User: What chemical problem does this site on a Burkholderiales response regulator pose for a 66-residue minibinder?

Target sequence: MLRVVIIDGNAISRALLHTVLTEGGHQVIGDSNTSPSNVAKMIGLDPQLVCVDVAYADDGWALVDEIRTALPKAIICMVSGKFEAATIEEGATKHGVHGFIAKPFKGATVMAIIRNAILKVVRKQQAKLDTQDAANGENAGEAPESGAEGDAGQ

Starting binder: PTARERAARLLEAAFDFYGEIEENPTEGLLERLRRFYEENRRDIEGNPLLARIFRALFDEMAERLQ

Predicted structure:
């Protein structure tokens, strides 16, 4: 269960996302249009997941970057009427976007995309832990096995 | 059917109307939306989340058919 905000200038998609995420077991802690004061308010709620539709923003990447900068650990899913492959690649590689929801969407599709975005973040965190474990334990197999429990000062 | 099952069915229908509005907003679609709302009025109006969605659907249809 995640604390979610929805930032979308379209009343239908905002209402549908709110209901789908609520019924899907998440807590929608706010939803708003894309006005700057409302975006600041939604960021101030400290959400774990942000669904943001950039279609109504003057500069969509600037809006995404503001959210990413203010919430470095949040999961960000973009919503848009269409996603070209180049836009998806740029969002994922340059702006920290974890999911892409094309309008019009279906409830099951939204939930699948969010599940995959969560999984991406979890896999990245596990890989980071595995790297730290490998670095910390890189000498674990090199210690002599001769009476390891009894060795003094090795 | 339970209240939860009825709400899920209404939400799915709302998604279907959402997609049809984006594809082909016609007077016939508006009439179908009106009829669906009337057949389900009690359940929709008794659920604030559904009521919000259907109000948005009607507002969009009104804007598109101008």

Reply: The binder has to cover greasy side chains while accommodating the charges around them. A target helix exposes I12, A15, L16, T19 and V20 beside a loop bearing P104 and F105, with R14, E23, D31 and K106 nearby. The binder meets this surface with its first and third helices. All structures and binding effects discussed here are computed, not measured in a laboratory.

User: What happens if the first step mutates the binder with L11T and A56W?

Reply: The pair is predicted to bind far more weakly. Binder L11 originally rests on target T19, and A56 on target A11 and I12. The variant has no reliable pose. Tryptophan may crowd a space suited to alanine, but the smaller, more polar threonine could also be responsible.

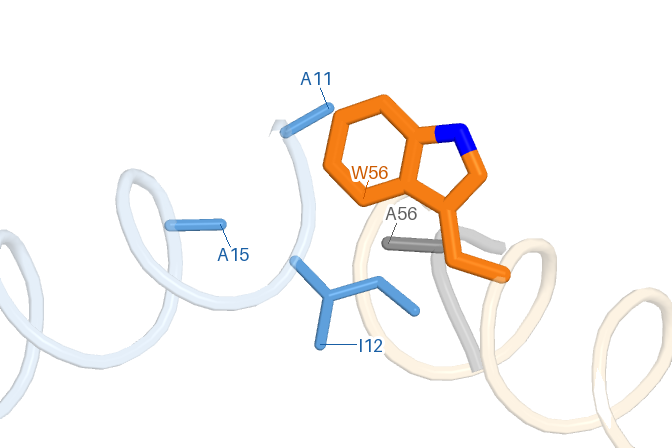
A56W beside target A11, I12 and A15, with the old side chain gray, the new one orange and target residues blue. The close-ups each come from a single predicted structure, whose polar contacts are dashed; the discussion ignores those that don't recur across predictions.

User: How about F15H with L57M?

Reply: This is expected to be a stronger binder, and becomes the best design so far. On helix 1, F15 touches target L16, V20, F105, K106 and G107. Histidine keeps only L16 and F105, but hydrogen-bonds to the F105 backbone. On helix 3, methionine takes over leucine's contact with target I12.

Binder Y18 shifts from target P104 and F105 toward N10 and S13, and binder D16 loses its salt bridge to target K106. The new hydrogen bond or methionine's flexibility might outweigh those losses.

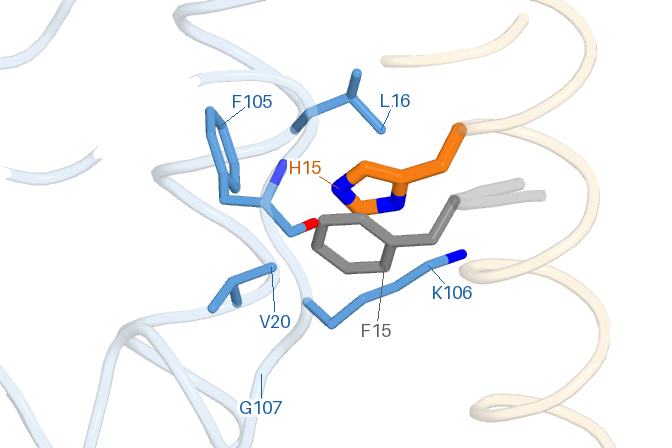
F15H with target L16, V20, F105, K106 and G107.

User: And adding H15L and G28E?

Reply: They are predicted to boost binding, so both carry forward. Leucine gives up the hydrogen bond but reaches target V20 and K106 as well as L16 and F105. Binder D16 regains its salt bridge, and Y18 leaves target N10 and recovers P104 and F105. Position 28, on helix 2, has no lasting target contact either way. Leucine's nonpolar fit is a plausible cause, though replacing glycine could also steady the helix.

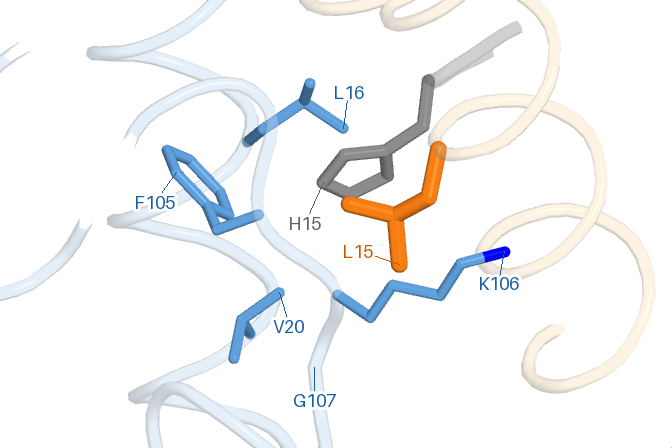
H15L with target L16, V20, F105, K106 and G107.

User: What do G19P and I53K do?

Reply: They come out far behind in the prediction, without a dependable pose. Binder G19 only grazes target P104, while I53 lies against target A15, L16 and T19. Proline can disrupt helix 1, and lysine would bring a charge into a largely nonpolar patch. Either could be enough.

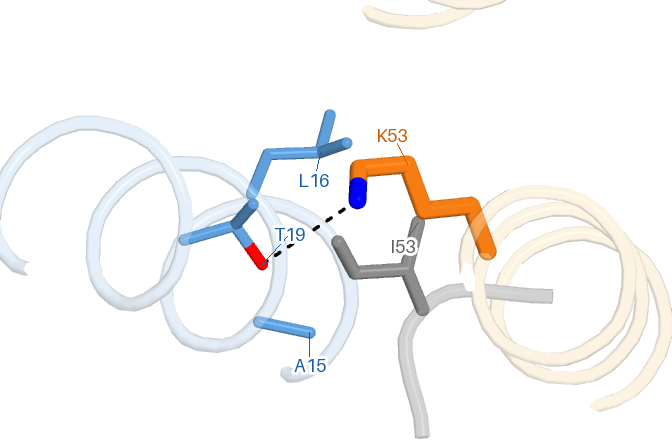
I53K with target A15, L16 and T19.

User: Suppose the next step is L15A with Y18L?

Reply: Expect a much weaker binder from the prediction, which cannot place it with confidence. Binder L15 and Y18 both bridge the target's helix and loop, sharing L16 and F105. Shrinking both probably leaves too much of that surface uncovered.

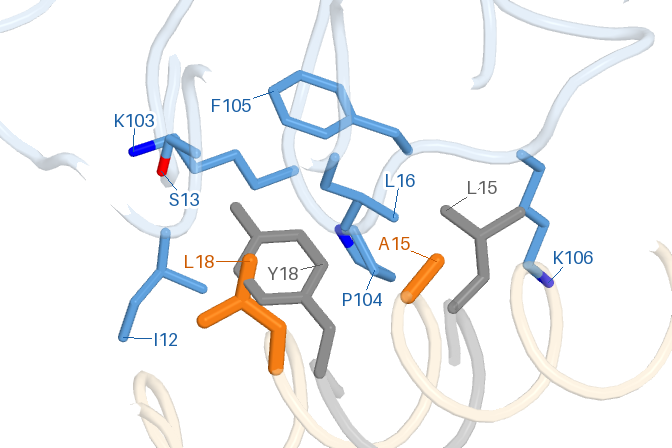
Y18L and L15A with target I12, S13, L16 and K103 through K106.

User: How do D16L and A56V fare?

Reply: This variant is predicted to bind more weakly. Leucine cannot keep binder D16's salt bridge to target K106 and finds no steady partner, while valine retains alanine's contacts with target A11 and I12. Binder Y18 trades target P104 and F105 for K103, and binder E22 gains a hydrogen bond to target N10. Losing the charge pair may matter, but valine's bulk could too.

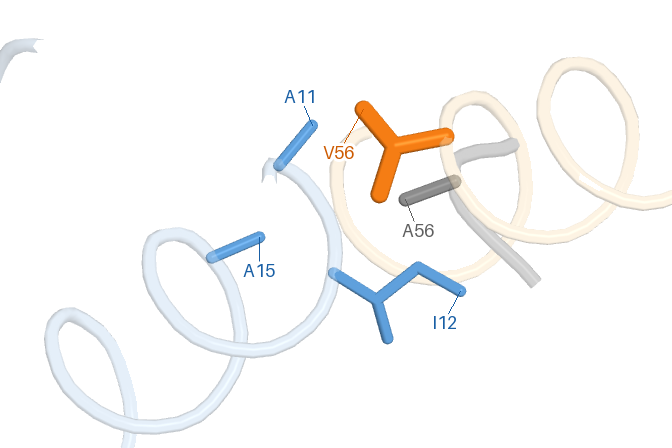
A56V with target A11, I12 and A15.

User: What about L15W alone?

Reply: That mutation is predicted to diminish binding. Tryptophan keeps target L16 and F105 but loses leucine's contacts with V20 and K106. Binder L11 also leaves target V20, although binder E22 hydrogen-bonds to target N10. The broad, rigid ring seems to fit less well than leucine.

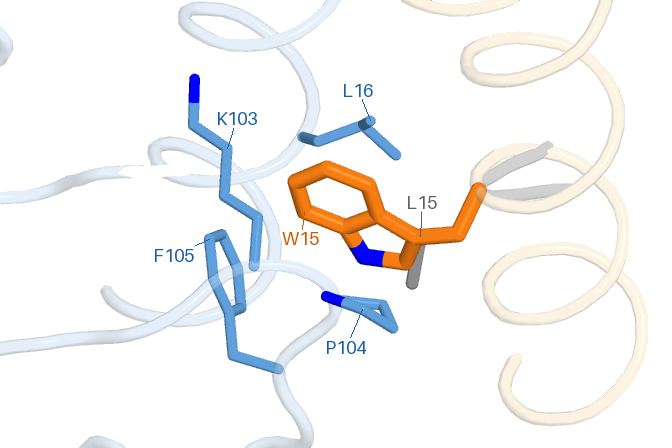
L15W with target L16, K103, P104 and F105, the old binder overlaid on the new pose.

User: And G19M with L49F?

Reply: The prediction puts them far behind and yields no trustworthy pose. Methionine adds bulk where binder G19 skims target P104, and phenylalanine enlarges L49, which sits against target T19 and T22. Crowding at either spot is possible.

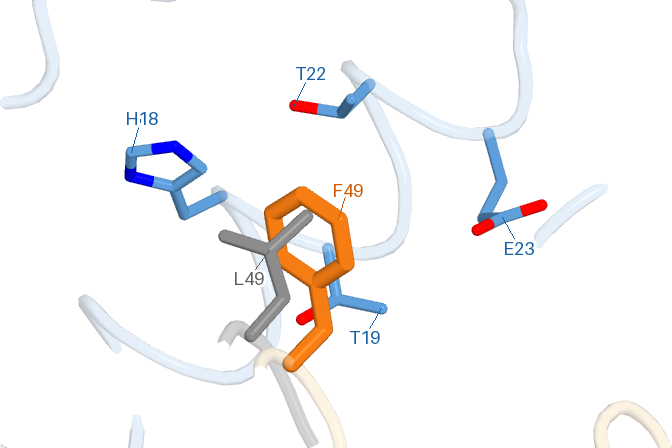
L49F with target H18, T19, T22 and E23.

User: What is the effect of Y18Q?

Reply: It is expected to be a far weaker binder. Tyrosine lies against target I12, S13, L16, P104 and F105. Glutamine still touches I12, L16 and P104, and hydrogen-bonds to S13 and the F105 backbone, while binder D16 loses its salt bridge. Because this mutation stands alone, it suggests that new hydrogen bonds cannot replace the ring's broad surface here.

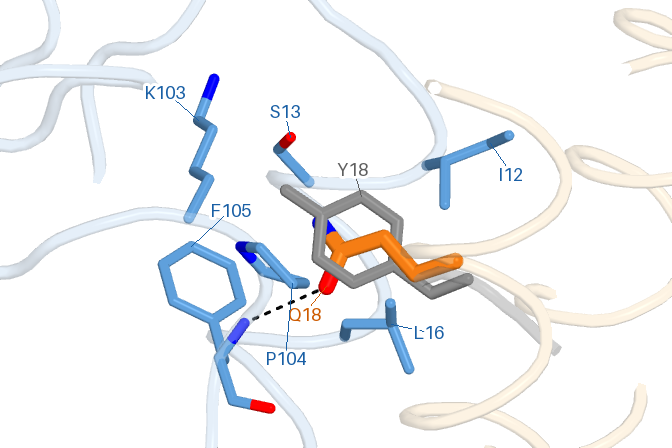
Y18Q with target I12, S13, L16, K103, P104 and F105.

User: What if the mutations are L11I and Y18F?

Reply: Together they are predicted to bind more weakly. Isoleucine keeps leucine's contact with target T19 but swaps V20 for the charged E23. Phenylalanine holds target I12, S13 and L16 while losing P104 and F105. Tyrosine's hydroxyl may help it reach that loop, though the two effects cannot be separated.

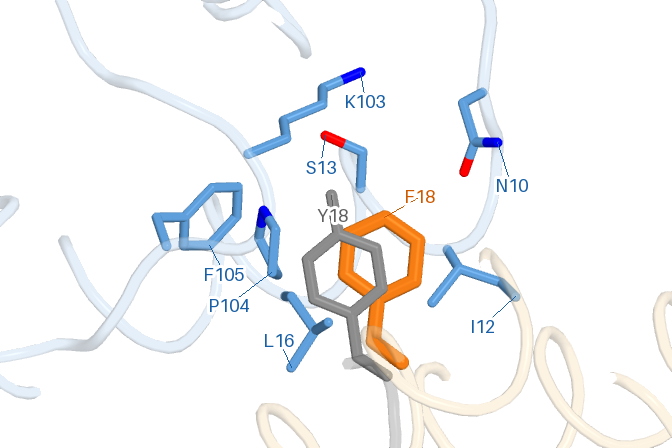
Y18F with target N10, I12, S13, L16, K103, P104 and F105.

User: Where do G19Y and A56F leave the design?

Reply: Far behind in the prediction, with no credible pose. Both put rings in place of tiny residues, with binder G19 near target P104 and A56 against target A11 and I12. There may be too little room at one or both.

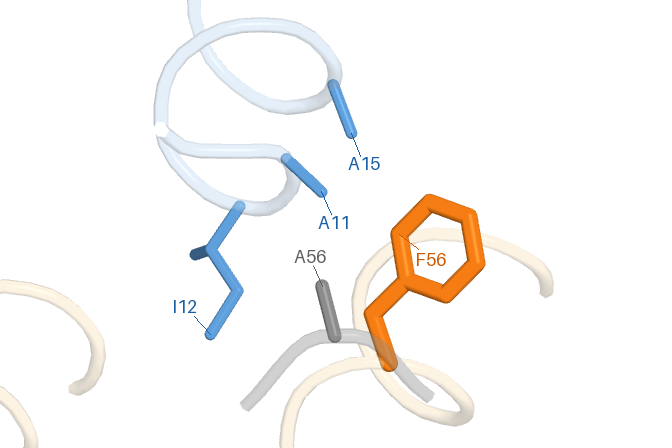
A56F with target A11, I12 and A15.

User: How about I21M and L49I?

Reply: These are predicted to diminish binding sharply, leaving the pose uncertain. Binder I21, on helix 1, touches target I12, and L49 touches target T19 and T22. Both replacements stay nonpolar and similar in size, so the contacts do not explain such a large loss.

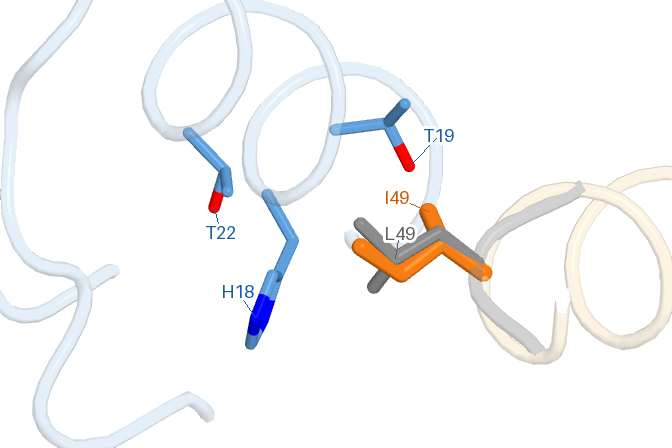
L49I with target H18, T19 and T22, the variant overlaid on the earlier design's pose.

User: And a step combining Y18V with L49F?

Reply: A much weaker binder is expected, again with no well-defined pose. Valine is probably too short to span target I12 and the P104 loop as tyrosine does. Phenylalanine beside target T19 and T22 may contribute too.

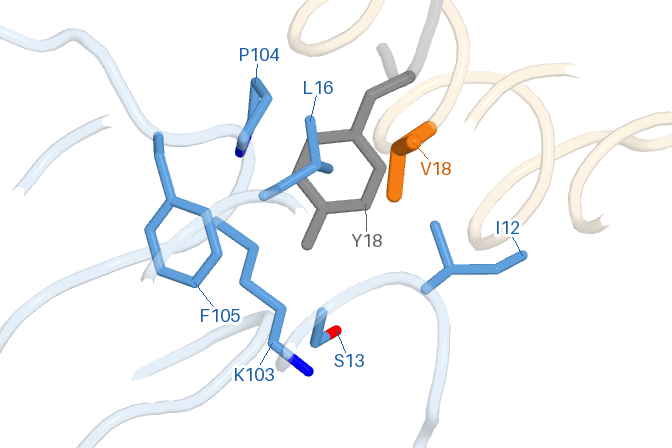
Y18V with target I12, S13, L16, K103, P104 and F105.

User: What do E22A and M57L give?

Reply: The variant is predicted to bind much more weakly. Binder E22 only brushes target N10, and alanine instead meets target P104. Leucine hardly reaches target I12, which methionine contacts well. Binder I21 also loses I12, Y18 loses target S13, and L11 gains target E23. Poorer coverage of I12 is a likely contributor, but neither mutation is tested alone.

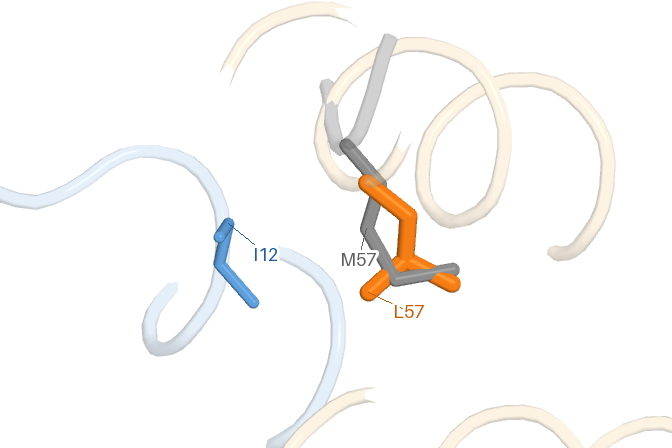
M57L with target I12.

User: What happens with L49K?

Reply: It is predicted to bind more tightly and becomes the best design so far. Leucine touches target T19 and T22. Lysine lets go of T22, keeps T19 and forms a salt bridge with target E23. Its carbon chain can lie along the threonine while its charged tip reaches the acid, which probably explains the gain.

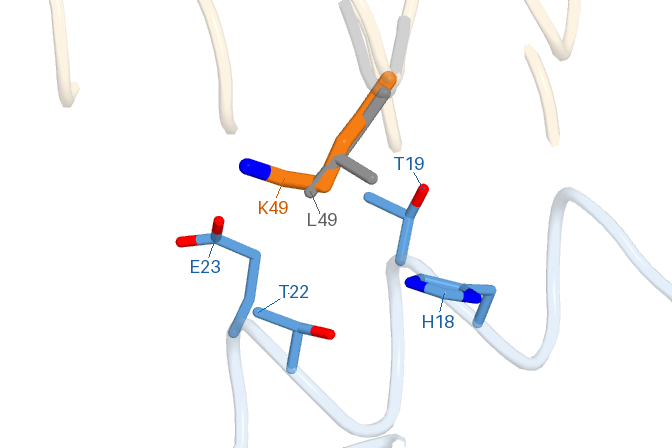
L49K with target H18, T19, T22 and E23.

User: And R52Y with E60D on top of that?

Reply: They come out far behind in the prediction. On helix 3, R52 touches target A15 and forms a salt bridge with target D31, despite the like charge of target R14 nearby. Tyrosine keeps only A15. Aspartate, like E60, still touches target I12, but binder I21 loses that residue and Y18 loses target P104 and F105. Both the missing charge pair and the looser packing could contribute.

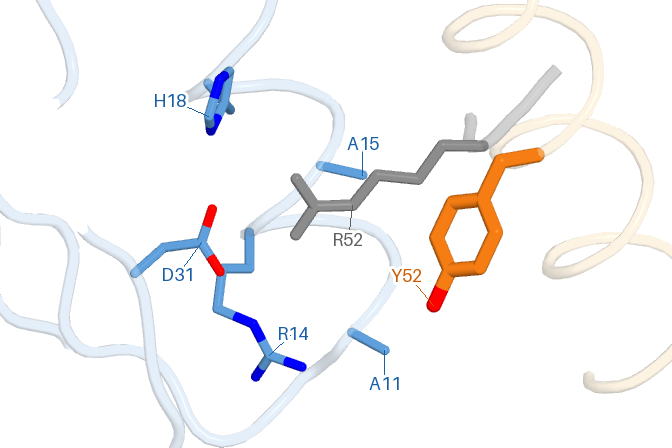
R52Y with target A11, R14, A15, H18 and D31.

User: What about D16S and R52M?

Reply: The pair is predicted to diminish binding greatly, and no convincing pose emerges. Neutral side chains cannot keep binder D16's salt bridge to target K106 or R52's to target D31. Any relief from repulsion with target R14 apparently does not compensate.

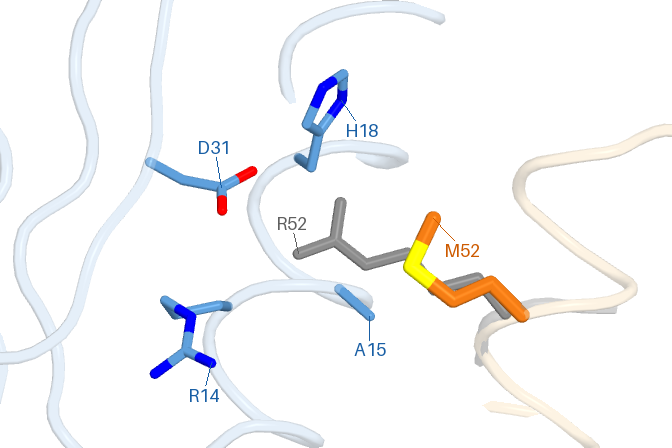
R52M with target R14, A15, H18 and D31.

User: Which design is best overall?

Reply: It is the one carrying F15L, G28E, L49K and L57M. It is predicted to bind far more tightly than the start, with a confidently modelled interface.

Final binder: PTARERAARLLEAALDFYGEIEENPTEELLERLRRFYEENRRDIEGNPKLARIFRAMFDEMAERLQ

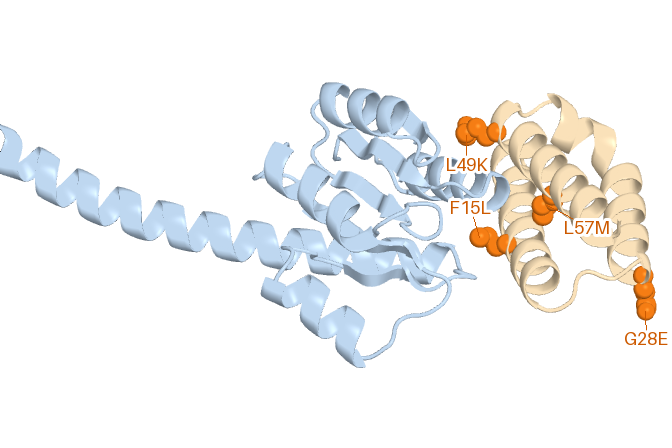
The whole final complex, with the target pale blue, the binder pale orange and side chains that differ from the start as orange spheres.

User: So what does this target want from a binder?

Reply: The predictions favor a close-fitting nonpolar center with complementary charges around it. On binder helix 1, that means tyrosine at 18 spanning target I12, L16 and the P104 loop, leucine at 15 against target L16, V20 and F105, and leucine at 11 over target T19 and V20. Binder I53 covers target A15, L16 and T19, while I21, a small A56, a flexible M57 and E60 gather around target I12. At the edges, binder D16, K49 and R52 pair with target K106, E23 and D31, respectively.

The clearest things to avoid are glutamine at binder position 18 and tryptophan at 15. Paired mutations also argue, less directly, against shrinking Y18, enlarging G19 or A56, putting a charge at 53, or removing the salt bridges.